Designing a minibinder against bacterial RimM

The binder covers a stretch of the ribosome maturation factor RimM where exposed strands and neighboring loops present aromatic side chains among polar and charged ones. It is a helical protein of 68 residues that ends in a short tail. All structures and binding effects here are computed predictions, not measurements.

Target: MNTADSFTIGQVTGVHGLAGNLKVWSFAESIDTFCPGRSVLLKSEDEEDGRQYKIVKATAHKKGIILFLEGVDTRELAEDLIGKKILIDRDQLPEPEEDTWYWQDLLGLNVFDHEKGFIGKITDIFPTGANDVLVVTDNKKETLVPMHKQFIESVDIKNGIVKTTLPEDY

Starting binder: MSFWDFVELFLESVDFSKVDREEAYKKIKEFIKKHSKEMKESGVDGEDFLSELMDMFRDYQLARPWRN

Predicted starting complex, target first:
């Protein structure tokens, strides 16, 4: 699994019981993302590699999940995984609904404005109280584009293009 | 309590779907201040805790779709 093509869907925060079950904080919207039989990558932030595991079972537990991985069947083995991130291949994520996008899919896209032409690539996204904001960078120039229908004309993930309509005095 | 025990305790107290980055940061700082004695006695560094939770918050945001 290439980490450039993967999503972090959770993080191991602890162990549960003596049989190797993991406490996991889930970033995914649904526990179905952790479906039995799915192969996931567990790695620390600083590791280039990691280890693949097959999910045996996932159950809801308070605000997180209890996850059982094939081959992780003792408390000691599970404890070795505390702190690791859980990643899946990007193509295993559900297709987003119309007019929705994963933030990871927006990073790196080329942004073209109706009047101004090319204004840069999306290099970061940050939330504000009301709207998320795209940081669009061309060399040293940054343009902040709110993720709002007033400014975002279209998003074409396949071709790597976002079209905007910014005010003239932007 | 271990580092990850404090992390779990904080995560039980917050709903990442209902806060933005600035609010998340403030809640983490408040948690650190509230539990500073316990964290110090446990050898848990507040800056490491803050860094880890802000990273988790970013991973949470990256993994969720946004609707225009």
């Amino acid at each position: 699994m290439n980490t450039a093509d993967s999503f972090t869907i959770g993080q191991v925060t602890g162990v549960h019981g003596l049989a190797g079950n993991l406490k996991v904080w889930s970033f995914a919207e649904s526990i179905d993302t952790f479906c039995p039989g799915r192969s996931v990558l567990l790695k620390s932030e600083d590791e280039e590699d990691g280890r693949q595991y097959k999910i045996v079972k996932a159950t809801a537990h308070k605000k997180g999940i209890i996850l059982f991985l094939e081959g992780v069947d003792t408390r000691e083995l599970a404890e070795d995984l505390i702190g690791k991130k859980i990643l899946i291949d990007r193509d295993q994520l559900p297709e987003p609904e119309e007019d929705t996008w994963y933030w990871q899919d927006l990073l790196g896209l080329n942004v073209f404005d109706h009047e101004k032409g090319f204004i840069g690539k999306i290099t970061d996204i940050f939330p504000t109280g009301a709207n998320d904001v795209l940081v669009v960078t061309d060399n040293k120039k940054e343009t902040l584009v709110p993720m709002h229908k007033q400014f975002i004309e279209s998003v074409d993930i396949k071709n790597g293009i976002v079209k905007t309509t910014l005010p003239e005095d932007y | 309590m271990s580092f990850w025990d404090f992390v779990e305790l904080f995560l039980e107290s917050v709903d990442f779907s209902k806060v933005d980055r600035e609010e998340a940061y403030k809640k983490i700082k408040e948690f650190i201040k509230k539990h500073s004695k316990e964290m110090k006695e446990s050898g848990v560094d507040g800056e490491d805790f803050l860094s880890e939770l802000m990273d988790m918050f970013r991973d949470y945001q990256l993994a969720r779709p946004w609707r225009n």

Each trial makes replacements in the parent, the best design so far. Replaced residues are always the binder's, and the residues they contact are the target's.

Trial 1 is Y60F+W66Y. Y60, in helix 3, rests on the target's F27, while W66, in the tail, lies against W101 and M147 and pairs its backbone with W101. In this binder, the pair leaves predicted binding about the same. Both new rings keep those contacts, and Y66 adds D132 and a hydrogen bond to the M147 backbone, without evident benefit.

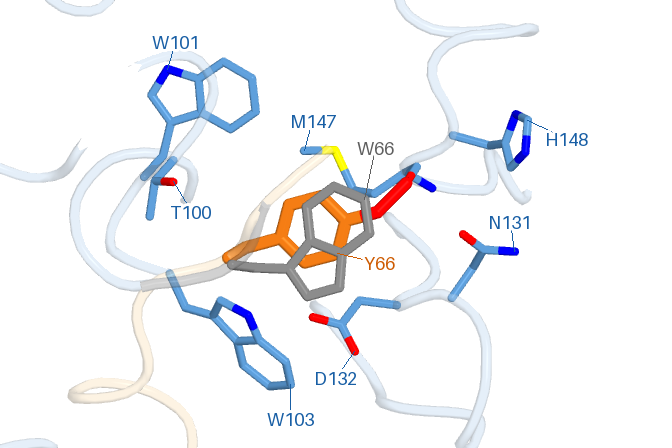
W66Y near the target's W101, D132 and M147, with the old side chain gray, the new one orange and target residues blue. Throughout, dashed lines are the polar contacts of just the one model drawn; the discussion ignores those that don't recur across predictions.

Trial 2 is F16L+D20P+R58L. Loop residues F16 and D20 graze the target's W25 and P127 respectively, and R58 in helix 3 forms a salt bridge with D124. Within the binder, the change hardly alters predicted affinity. L16 and P20 sit more firmly on their partners, but the D124 bridge goes, as does the binder's D55 bridge to K85. Gains and losses may cancel.

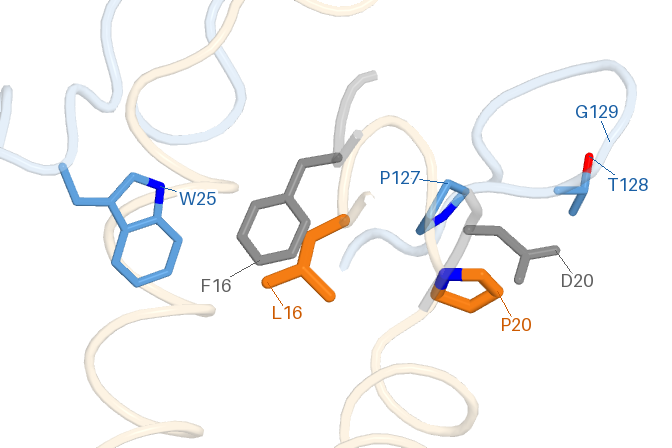
D20P and F16L with the target's W25 and P127.

Trial 3 is L62I, in helix 3, where the leucine packs against the target's W103. Against the parent, it is predicted to give a poorer binder. I62 touches Q104 instead, suggesting that branching close to the backbone fits less well beside the tryptophan.

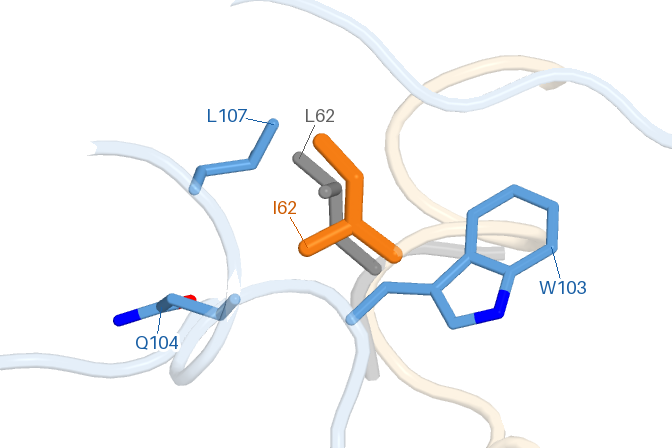
L62I beside the target's W103 and Q104.

Trial 4 is E8Q+E12K, both in helix 1. E8 hydrogen-bonds to the target's T13 and forms a salt bridge with K23, while the E12 backbone bonds to K63. In this binder, the pair reduces predicted binding. Q8 loses the bridge, and K12 puts positive charge near the target's K62. This lysine-rich patch probably prefers acidic partners.

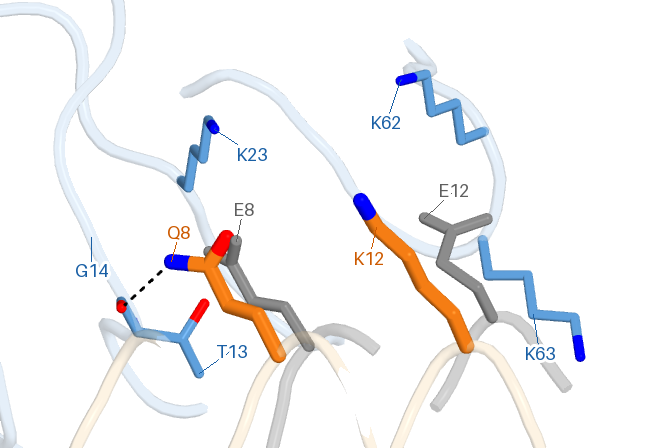
E8Q and E12K with the target's T13, K23, K62 and K63.

Trial 5 is W4K+F16Y. W4, in helix 1, spreads over the target's Q11, T13, I82 and G83, while F16 only brushes W25. The change sharply decreases predicted affinity, and the model can no longer place the binder confidently. Losing the broad indole face is the likelier cause, though it is not tested alone.

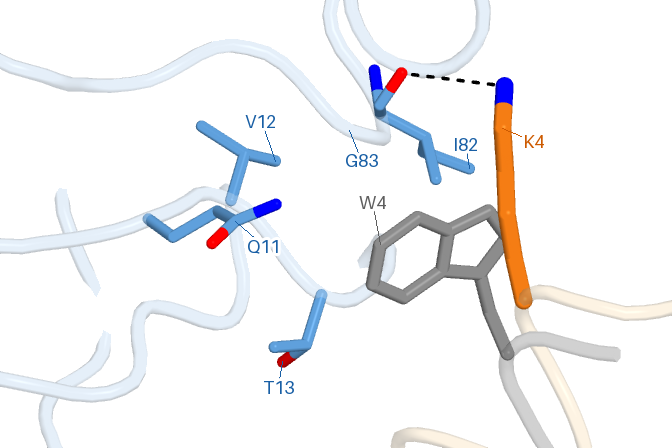
W4K at the target's Q11, T13, I82 and G83.

Trial 6 is E12G+S13N+R67M. In helix 1, E12 bonds through its backbone to the target's K63, which S13 skims. R67, in the tail, bridges to E97 and leans on T100. The set is predicted to leave a poorer binder than the parent. M67 finds no lasting partner, and the binder's V14 loses its backbone bond to K63. Glycine may also loosen the helix.

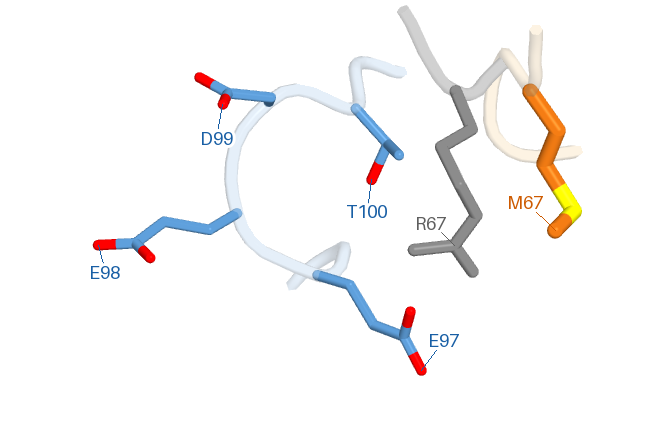
R67M near the target's E97 and T100.

Trial 7 is L11T+Y60N. L11, in helix 1, rests on the target's W25, and Y60 on F27. In this binder, the pair greatly reduces predicted binding. Both contacts survive, but hydrogen bonds to the target's K63 and Q11 vanish. Small polar side chains probably cover these rings poorly and let the helices shift.

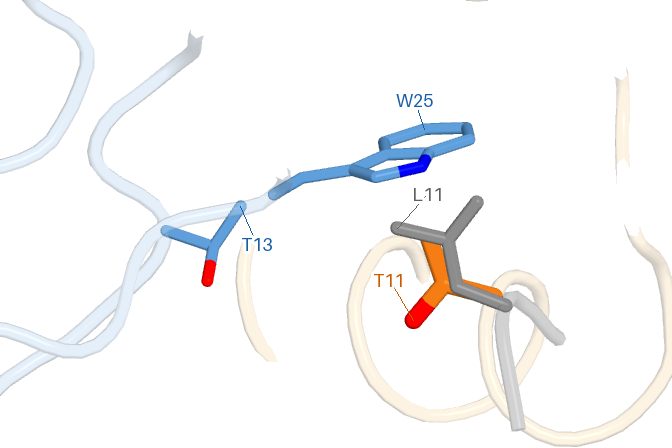
L11T with the target's T13 and W25.

Trial 8 is D20P+R58H+R64S. D20 grazes the target's P127 and R58 bridges to D124. R64, at the start of the tail, bridges to E29 and bonds to the F27 backbone. The change decreases predicted affinity. S64 gains a backbone pairing with W103, which apparently cannot offset losing both bridges and the F27 bond.

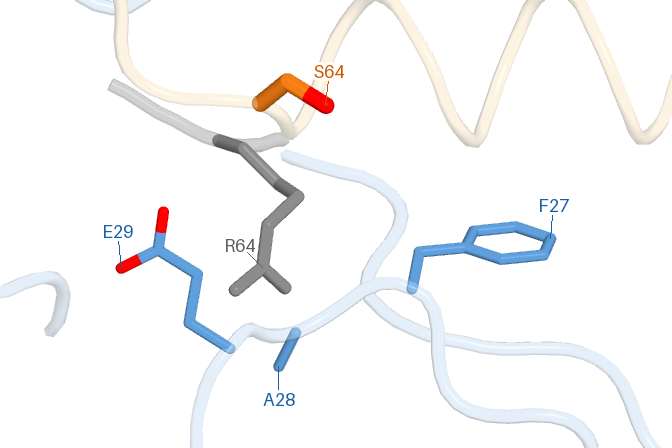
R64S by the target's F27, A28 and E29.

Trial 9 is D59E, in helix 3. The aspartate lies against the target's T8 and F27 and forms a salt bridge with K85. Against the parent, the binder is predicted to be essentially unchanged. E59 keeps these contacts and adds a hydrogen bond to T8, so either acid seems to serve.

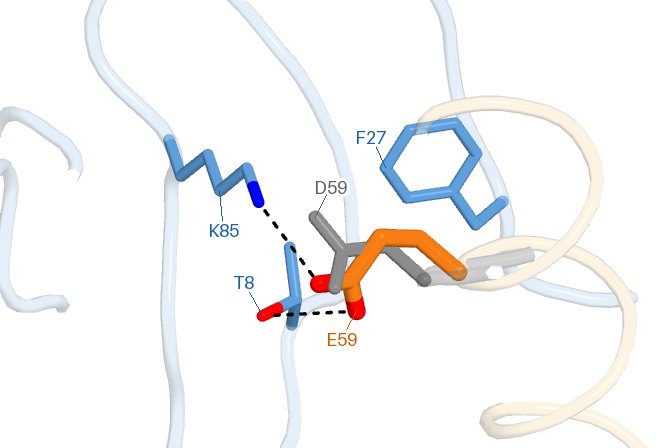
D59E among the target's T8, F27 and K85.

Trial 10 is Y60F+R64Q. Y60 rests on the target's F27, and R64 engages the F27 backbone and E29. In this binder, the pair boosts predicted binding, and it becomes the parent. F60 stays on F27. Q64 gives up E29 but pairs its backbone with W103 while keeping the F27 bond that serine lost. That combination may explain the gain, although neither replacement is isolated.

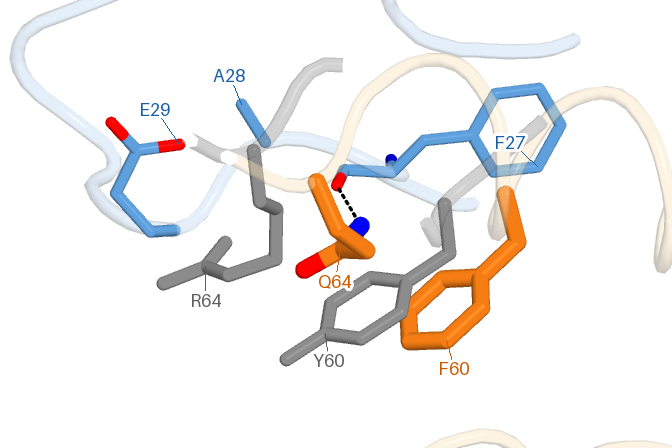
R64Q and Y60F with the target's F27, A28 and E29.

Trial 11 is W4A+R21Q+Q64Y. W4 covers the target's patch around I82, R21 in helix 2 has no regular partner, and Q64 bonds to the F27 and W103 backbones. The change steeply decreases predicted affinity, leaving no reliable binding position. This echoes the other removal of W4, though the bulky Y64 could contribute.

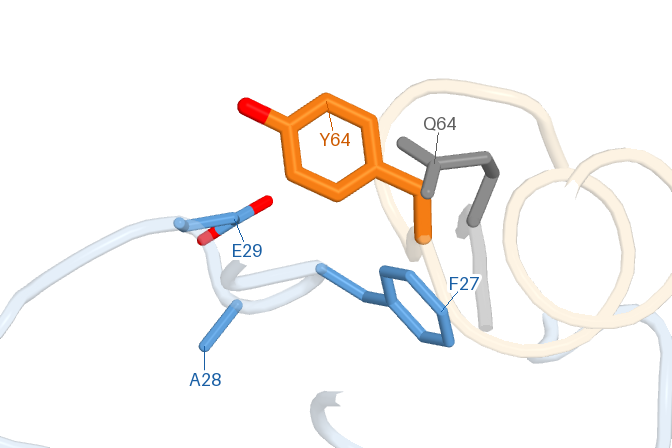
Q64Y beside the target's F27, A28 and E29.

Trial 12 is M56I+F60L, both in helix 3. M56 touches the target's Q11 and W25, and F60 touches F27. The pair is predicted to leave a far poorer binder than the parent. I56 trades W25 for F27, L60 stays on F27, and the binder's E8 comes away from T13. The reshaped hydrophobic face may seat helix 1 differently.

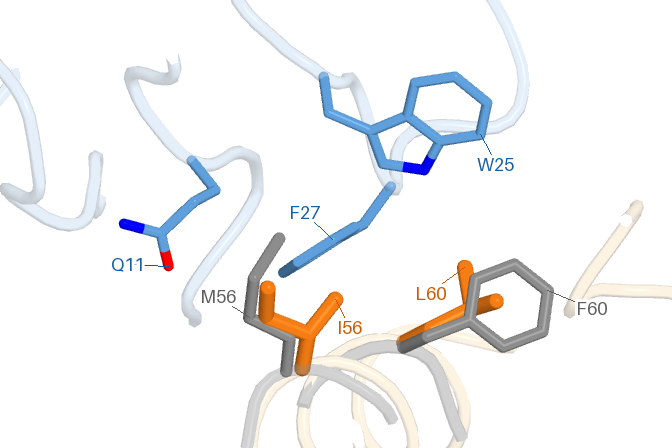
M56I and F60L against the target's Q11, W25 and F27.

Trial 13 is V7S+L11I+A63T. V7 in helix 1 skims the target's T13, L11 rests on W25, and A63 in helix 3 only just reaches T8, F27 and Y102. In this binder, the set greatly reduces predicted binding. I11 still meets W25, and T63 gains the target's F7 and a bond to the T8 backbone, so the contacts do not explain the drop.

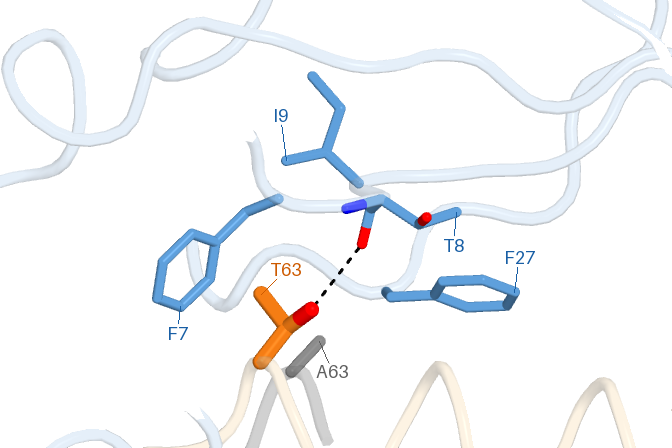
A63T near the target's F7, T8, I9 and F27.

Trial 14 tries D59E in the current parent, where D59 still contacts the target's T8, F27 and K85. The change barely alters predicted affinity, and D59 stays. Glutamate again adds a bond to T8, but the shared negative charge is probably what counts.

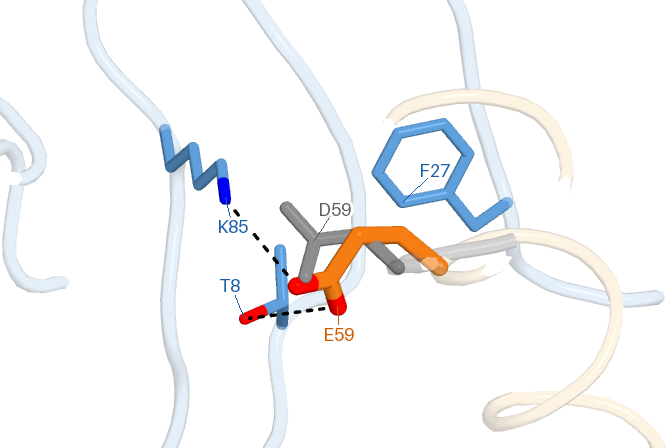
D59E with the target's T8, F27 and K85.

Trial 15 is D55S+A63L+R67N. D55 in helix 3 bridges to the target's K85, A63 makes only glancing contacts, and R67 bridges to E97. The set is predicted to give a better binder and becomes the parent. S55 hydrogen-bonds to K85, N67 makes little contact, and L63 nestles among the target's F7, I9, F27, A28 and L93. Filling this hydrophobic pocket is a plausible source of the gain, though the replacements are not separated.

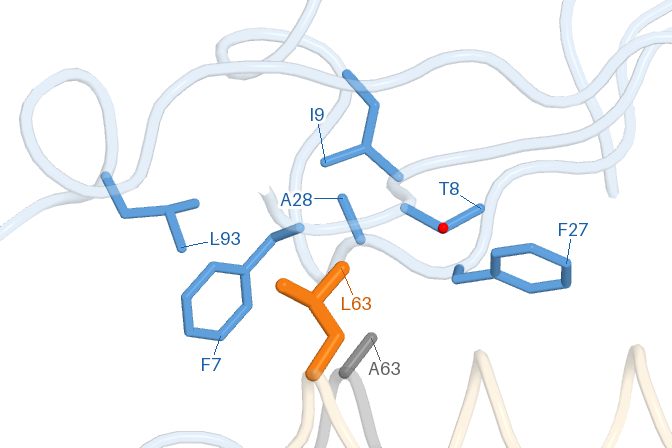
A63L among the target's F7, I9, F27, A28 and L93.

Trial 16 is W66S. The tryptophan lies against the target's W101, D132 and M147 and pairs its backbone with W101. In this binder, the replacement boosts predicted binding and is kept. S66 retains the pairing and adds a side-chain bond to the W101 backbone. The binder's N67 now bonds to A130 and D132, while N68 loses its contacts with W101 and K149. A small residue may let the tail settle where tryptophan or tyrosine would crowd it.

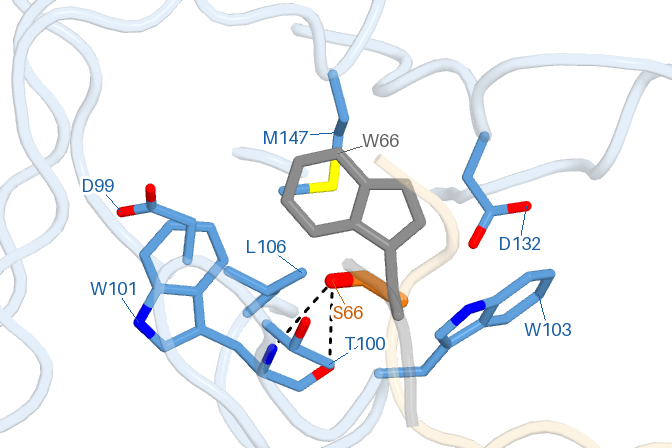
W66S with the target's W101, D132 and M147.

The best design overall carries D55S+Y60F+A63L+R64Q+W66S+R67N. It is predicted to bind far better than the start, with a confidently modelled interface.

Final binder: MSFWDFVELFLESVDFSKVDREEAYKKIKEFIKKHSKEMKESGVDGEDFLSELMSMFRDFQLLQPSNN

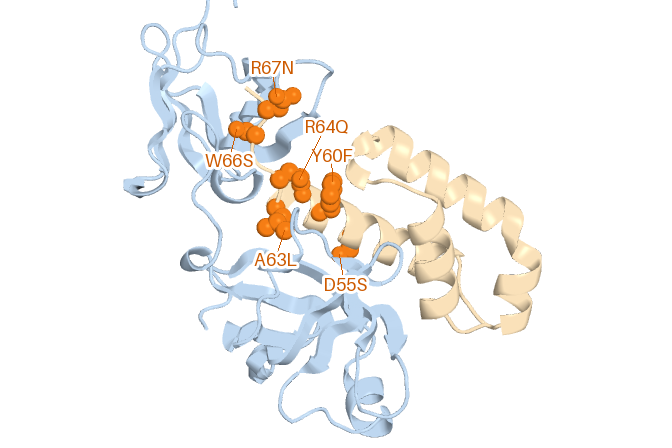
The whole final complex, with the target pale blue, the binder pale orange and side chains that differ from the start as orange spheres.

For this target, the predictions favor a hydrophobic center: binder W4 over the I82 patch, L11 and M56 on W25, F60 on F27, and L63 in the pocket by I9 and L93. Leucine is preferred to isoleucine at binder position 62. Around that center, they favor acids at binder positions 8 and 59, facing the target's K23 and K85, and a polar tail of Q64, S66 and N67 that hydrogen-bonds to the target's backbone. They argue against removing W4, putting small polar residues on the target's W25 and F27, bringing positive charge toward its K62, or keeping a large ring at binder position 66. Most of these preferences come from grouped replacements, so they are less certain than those at positions 59, 62 and 66.